The target is a putative thioesterase domain-containing protein from Corallococcus.

Target sequence: MSLHLDEEQGAVLARLARELHERIPMTKFLGIHFVEFEPGRIVIEAPLGPSLNHRGTAFGPGVFTSAGLAPWLLLVRAAWAERLSVQILLRRCEFAIHRPITCDYRARCGALPTLDADMLRQGGKVRLTATSQVFIDDGAPAATYTAHFTLLGQPAASGAGEGDLALPFPEAWRT

Starting minibinder sequence: SKEAFLKAKKKFLKEKEKFLKAQAAWKAAGKGEDKKIDKAYKEAKKLFLRAFLKYIDEFEKQPGASIIFELILIVLNIVYS

Structure prediction before any mutation:
């Protein structure tokens, strides 16, 4: 939402970025903000500056961090949509830079595989793979990030509180 | 204050209901193909998001409020659905 769109929607996404920065301070340093928020798809943007090296390109570990954030955010979103309490563990990842990153860049993660919510509610384990792509223009991706996650489920009351405290969804959200 | 929070919550729930009705009409009309319905949808979204922003401002003042990030994700899911 860095473009001239709905003012209120822009303010909501700016608040989302602020809350993210408070939870994960590195995202504040990297200047992470939200560009798109569609069903099954999140696009974040990072300015070049916080990752800039003296050659005018992005320092790889900065891009790596931004690229890995997108699939994690999609998982968090998906878990909340299913009212799941899970631990999200990055088991393995592959990261490739295909072209120098010479400007502000966007990390996009598309649809995840369907979560086995029943398994996770029973305290089970789910493994899944998600890929995000880094773009600096309308062309081919400048970088690719593949994440291999393990999700560790918790029975319904854990992590979210108790009883009515499945309340990370206030009563208004139980429609 | 507790009164301000409850007032903001009530307004938010009311605007949510109005938005959901406008969104359903908007989807049924082909998402922007009917200009009157599209205008009503955009106004309902604007008022809903304003009420939400005020609600989370008041929610943040409450003891133990720690889920604003998740609340925002939920509202954005509703808007983008």
């Amino acid at each position: 939402m860095s473009l001239h769109l709905d003012e209120e929607q822009g303010a909501v996404l700016a608040r989302l970025a602020r809350e993210l920065h408070e939870r994960i301070p590195m995202t504040k340093f990297l200047g992470i903000h939200f560009v798109e928020f569609e069903p099954g798809r999140i696009v974040i943007e990072a300015p070049l500056g916080p990752s800039l090296n003296h050659r005018g390109t992005a320092f790889g570990p900065g891009v790596f961090t931004s690229a890995g954030l997108a699939p994690w955010l999609l998982l968090v979103r998906a878990a909340w949509a299913e009212r799941l309490s899970v631990q999200i563990l990055l088991r393995r990842c592959e990261f490739a830079i295909h072209r120098p990153i010479t400007c502000d860049y966007r990390a996009r993660c598309g649809a995840l595989p369907t979560l086995d919510a029943d398994m996770l509610r029973q305290g089970g384990k789910v493994r899944l793979t998600a890929t995000s792509q880094v773009f600096i223009d309308d062309g081919a991706p400048a970088a690719t990030y593949t994440a291999h996650f393990t999700l560790l489920g918790q029975p319904a009351a854990s992590g979210a509180g108790e009883g009515d405290l499945a309340l990370p969804f206030p009563e208004a959200w139980r429609t | 204050s507790k009164e301000a929070f409850l007032k903001a919550k009530k307004k938010f729930l009311k605007e949510k209901e109005k938005f959901l009705k406008a969104q359903a009409a908007w989807k049924a009309a082909g998402k922007g193909e009917d200009k009157k319905i599209d205008k009503a949808y955009k106004e309902a979204k604007k008022l809903f998001l304003r009420a939400f922003l005020k609600y989370i401002d008041e929610f943040e003042k409450q003891p133990g409020a720690s889920i604003i990030f998740e609340l925002i994700l939920i509202v954005l899911n509703i808007v983008y659905s």

Nothing here is measured: all structures and effects on binding are computational predictions.

## Variant 1: K45L

Following K45L in binder helix 2, predicted binding is sharply reduced. K45 hydrogen-bonds to target Q9, which a leucine side chain cannot do. That may be the cause, but the variant cannot be placed reliably on the target. The starting design remains the baseline.

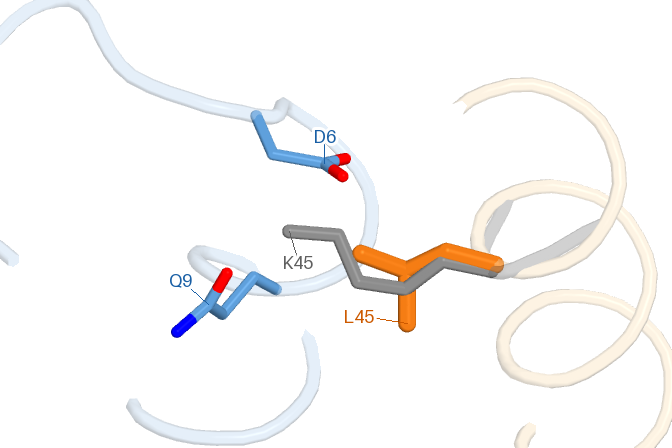
K45L overlaid on the baseline pose near target D6 and Q9, with the old side chain gray, the new orange and target residues blue. Each close-up shows one of several predicted models, with close polar atoms joined by dashes; the text counts only contacts that most of the models share.

## Variant 2: I67G

I67G, in the loop before binder helix 3, brings a predicted gain in complex formation. Isoleucine rests against target P168 and P170, whereas glycine only grazes target R23 and L167, and binder S66 loses its backbone hydrogen bond to R23. These contacts do not explain the gain, though a more flexible loop might. G67 joins the baseline.

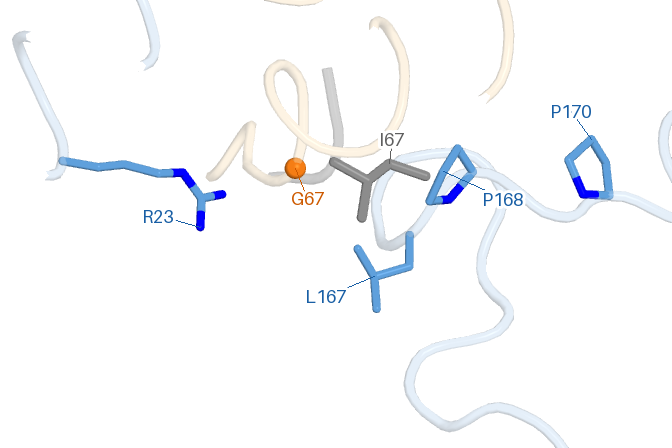
I67G with target R23, L167, P168 and P170.

## Variant 3: L76F

For the L76F variant, in helix 3, the modelled interface binds about as well as before. Phenylalanine keeps leucine's contacts with target V12, L13 and F37 and adds Q9, while binder N77 loses its hydrogen bond to the target R77 backbone. A larger hydrophobe seems tolerated, but L76 stays.

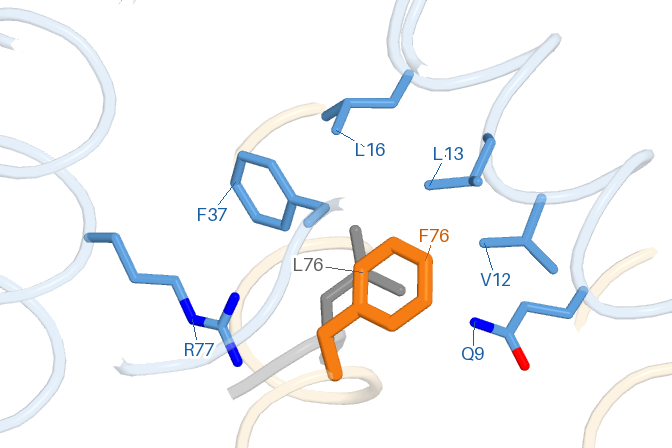
L76F with target Q9, V12, L13 and F37.

## Variant 4: L13Q

Under L13Q in binder helix 1, predicted affinity hardly moves. Leucine only brushes target A172 and glutamine finds no lasting partner, so little appears to be at stake. The baseline is unchanged.

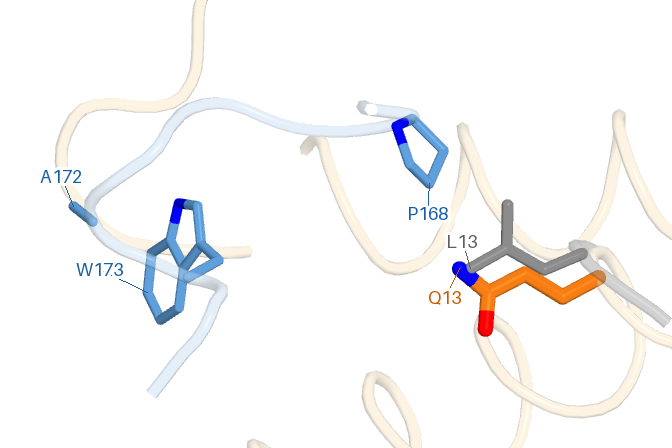
Binder L13Q with target P168, A172 and W173.

## Variant 5: Y55F

For Y55F in helix 2, computed binding is roughly at parity with the baseline. Unlike tyrosine, phenylalanine engages the target, at W173. The binder shifts, and its L73 meets target W80, but its R50 stops packing against target E8 and its N77 releases the target R77 backbone. These changes may cancel, and Y55 stays.

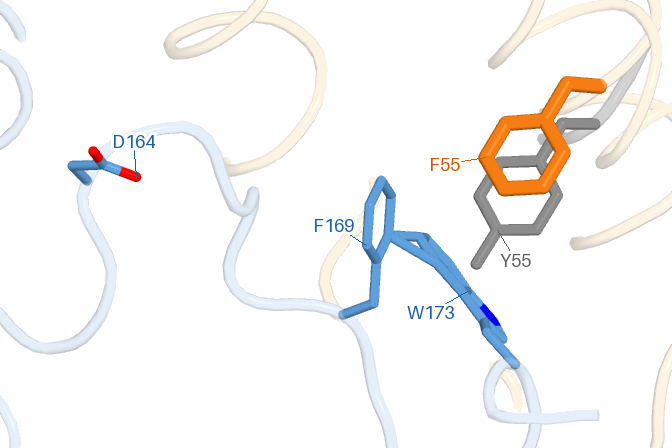
Y55F with target D164, F169 and W173.

## Variant 6: L53Y

Following L53Y in helix 2, predicted binding is greatly reduced. Tyrosine still lies against target A11 and V12 but also reaches R15, which loses its salt bridge with binder D57. The bulky ring plausibly disrupts that pairing, and leucine is retained.

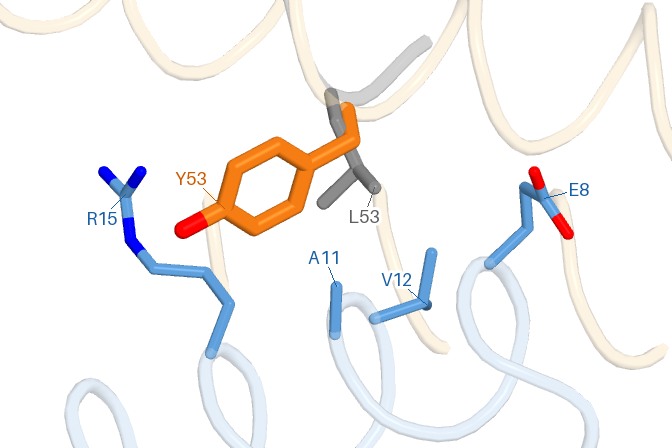
L53Y with target A11, V12 and R15.

## Variant 7: L76H

The predicted consequence of L76H in helix 3 is a loss in complex formation. Histidine touches target F37 and hydrogen-bonds to its backbone, but gives up target V12 and L13. As the binder shifts, its L73 meets target R77, its N77 loses hydrogen bonding to that arginine, and its F52 leaves target V12. Since phenylalanine is tolerated, polarity seems a likelier problem than ring size. L76 stays.

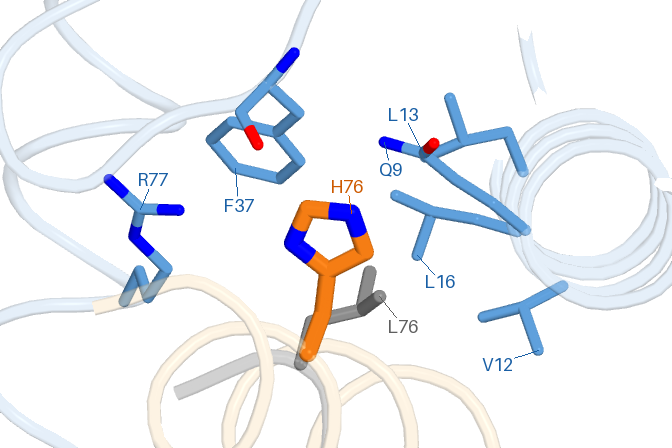
L76H with target V12, L13, F37 and R77.

## Variant 8: R50K

Under R50K in helix 2, expected affinity stays about level. Arginine lies along target E8 and forms a salt bridge with it, while lysine scarcely reaches it. Binder I74 also loses target F169. The bridge appears dispensable, although R50 is kept.

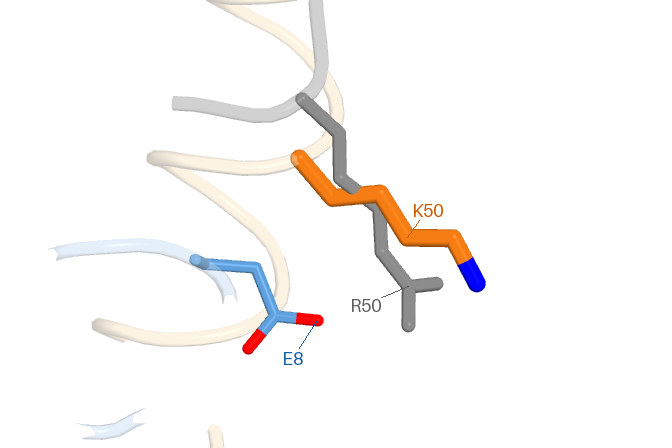
R50K with target E8.

## Variant 9: E60D

Predicted binding for E60D, in helix 2, comes out about even with the baseline. Glutamate pairs with target R15 and R18 but sits near the like charges of target E19 and E22. The shorter aspartate keeps only R15, and the binder shifts, its F69 leaving target R23. Reduced repulsion may offset the losses. E60 remains.

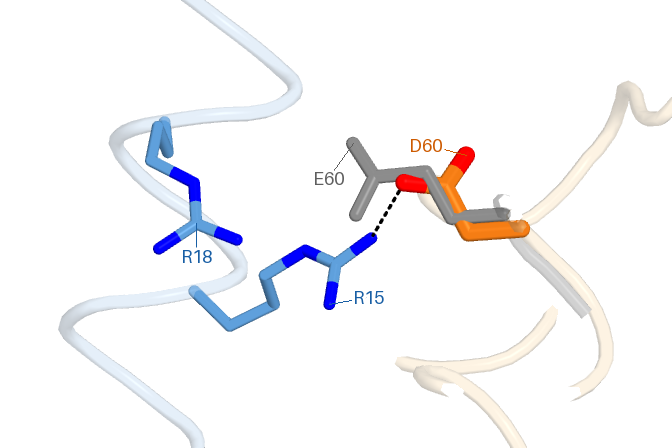
E60D with target R15 and R18.

## Variant 10: K46R

Following K46R in helix 2, modelled binding is essentially unaltered. Arginine keeps lysine's contact with target E8 and extends to H4 and L5. Binder R50 and I74, however, lose their packing against target E8 and F169 respectively, perhaps balancing this. The swap is not kept.

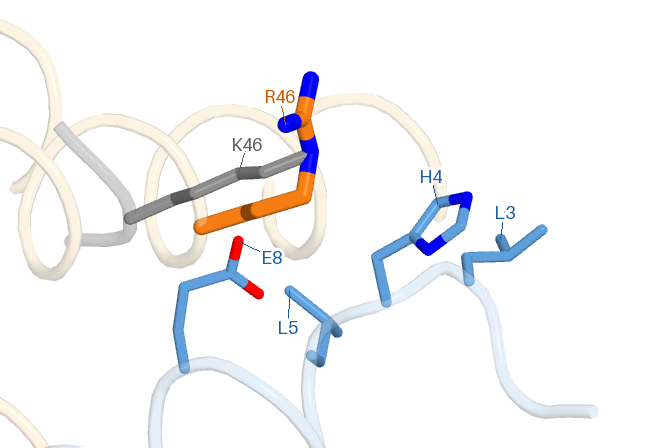
K46R with target H4, L5 and E8.

## Variant 11: I74D

I74D in helix 3 yields a predicted gain in complex formation. Isoleucine lies against target W80 and F169. Aspartate stays against W80, hydrogen-bonds to it and forms a salt bridge with target R83. Binder E70 and L73 also gain contacts with W80.

This polar match apparently outweighs the contacts lost between binder F52, L73 and N77 and, respectively, target V12, L16 and the R77 backbone. The baseline now carries G67 and D74.

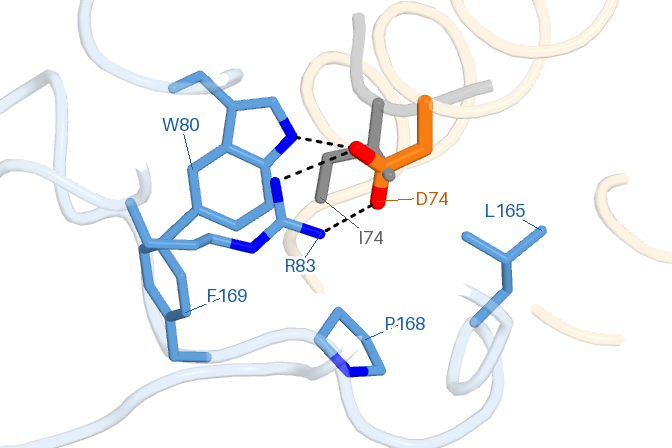
I74D with target W80, R83 and F169.

## Variant 12: L53A

For the L53A variant, in helix 2, the interface is predicted to bind worse. Alanine loses leucine's hold on target A11 and V12. Binder F52 regains V12, but binder E60 loses its bridge to target R18. Taken with tyrosine, this suggests a site suited to a medium-sized hydrophobe. L53 stays.

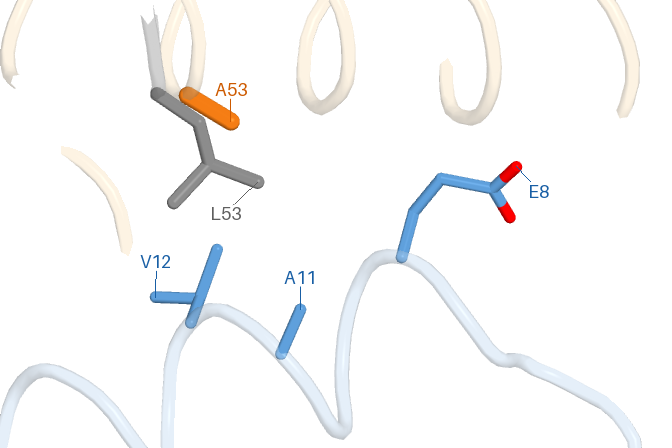
L53A with target E8, A11 and V12.

## Variant 13: D74W

Under D74W in helix 3, computed affinity moves downward. Tryptophan settles against target L167, abandoning aspartate's interactions with target W80 and R83, and binder E70 loses its backbone hydrogen bond with W80. With isoleucine and tryptophan both trailing aspartate, a small acid seems to suit this spot better than hydrophobic bulk. D74 is retained.

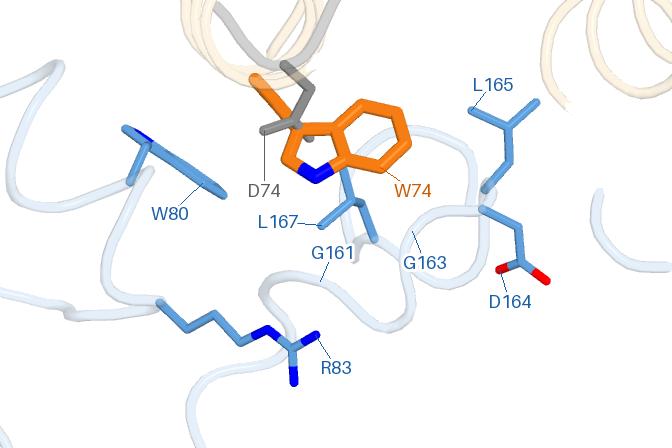
D74W with target W80, R83 and L167.

## Variant 14: F12I

For F12I in binder helix 1, predicted binding roughly matches the baseline. Phenylalanine has no persistent target contact at this stage, whereas isoleucine meets target W173. Binder K16 and F52 join it there, and K16 hydrogen-bonds to the target A172 backbone. Contacts with this end of the target seem to add little, and F12 stays.

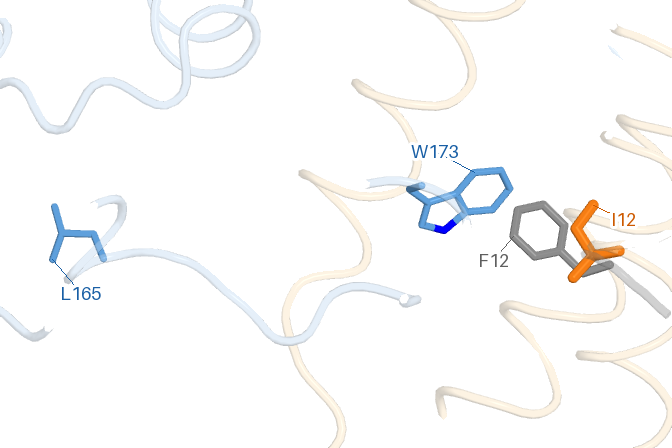
Binder F12I with target L165 and W173.

## Variant 15: L13F

Following L13F in binder helix 1, expected binding is much the same. Neither side chain holds a target contact, although binder K9 gains a hydrogen bond to the target A172 backbone. As with glutamine, the position looks peripheral, and leucine remains.

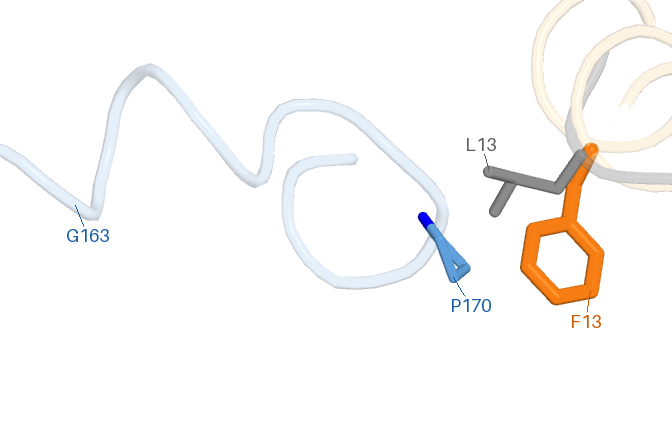
Binder L13F with target G163 and P170.

## Variant 16: L49G

L49G in helix 2 brings a predicted loss in complex formation. Leucine spans target E8, Q9 and V12, while glycine merely skims E8. Binder F52 picks up V12, apparently without compensating. Lost packing is the likely cause, and glycine may also loosen the helix. L49 is kept.

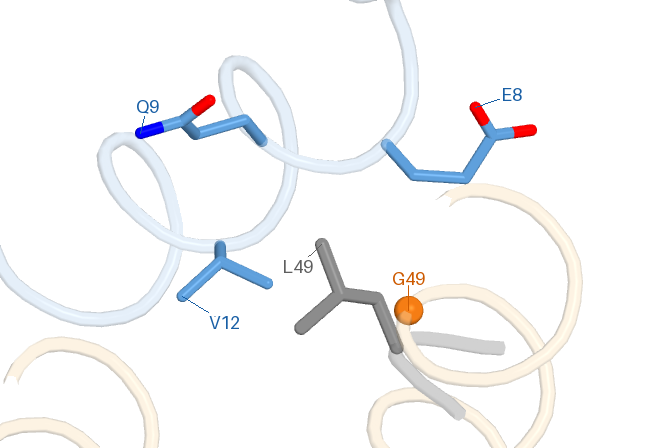
L49G with target E8, Q9 and V12.

## Variant 17: V75A

For the V75A variant, in helix 3, the modelled interface binds much as before. Neither valine nor alanine consistently touches the target here, so trimming the side chain probably removes little of use. The baseline keeps V75.

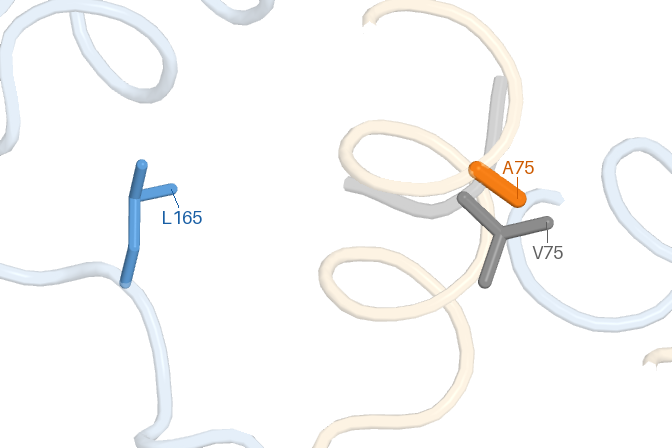
V75A with target L165.

## Variant 18: Y80D

Under Y80D, near the end of binder helix 3, predicted affinity moves upward. Tyrosine contacts target L3, E38 and P39 and hydrogen-bonds to Q9. Aspartate keeps only P39 but forms a salt bridge with target R77, suggesting that charge pairing is worth more here than the ring's broader reach. D80 is carried forward.

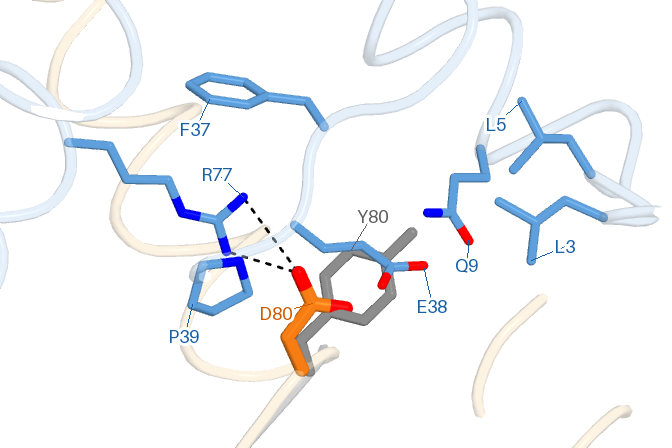
Binder Y80D with target L3, Q9, E38, P39 and R77.

## The final design

The best design combines I67G, I74D and Y80D. It is predicted to bind far better than the start, with a confidently modelled interface.

Final sequence: SKEAFLKAKKKFLKEKEKFLKAQAAWKAAGKGEDKKIDKAYKEAKKLFLRAFLKYIDEFEKQPGASGIFELILDVLNIVDS

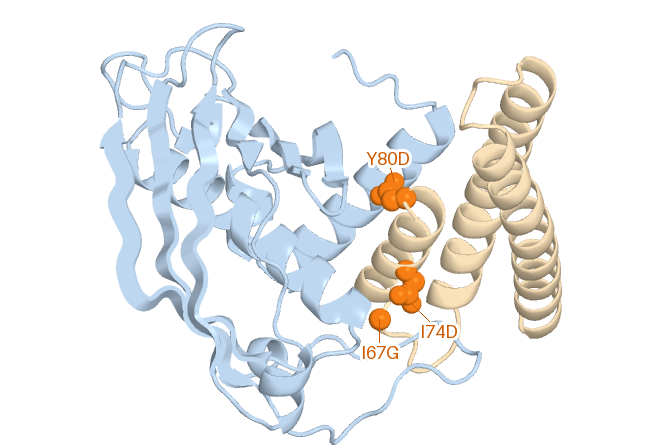
The final complex, with the target pale blue, the binder pale orange and the I67G, I74D and Y80D swaps as orange spheres.

## What this target wants from a binder

The predictions favor an interface carried by binder helices 2 and 3. Leucines at 49 and 53 cover the target helix around V12, and position 76, beside target L13, accepts leucine or phenylalanine. Binder F69, I72 and L73 extend this hydrophobic surface around target L16, though no swap tests them.

Around that core, the predictions favor acids facing the target's arginines, particularly binder D74 at target R83 and W80, and binder D80 at target R77. Binder D57 and E60 pair with target R15, and binder E70 with target R23, though their individual worth is less clear. Lysine is preferred to leucine at binder position 45, beside target Q9, and glycine to isoleucine at loop position 67.

The swaps to avoid, on these predictions, are those that strip the side chain from binder position 49, make 53 much smaller or larger, put polar histidine at 76 or place a bulky hydrophobe at 74. Conservative swaps at 46, 50 and 60, changes in helix 1 and added contacts with target A172 and W173 offer little expected benefit.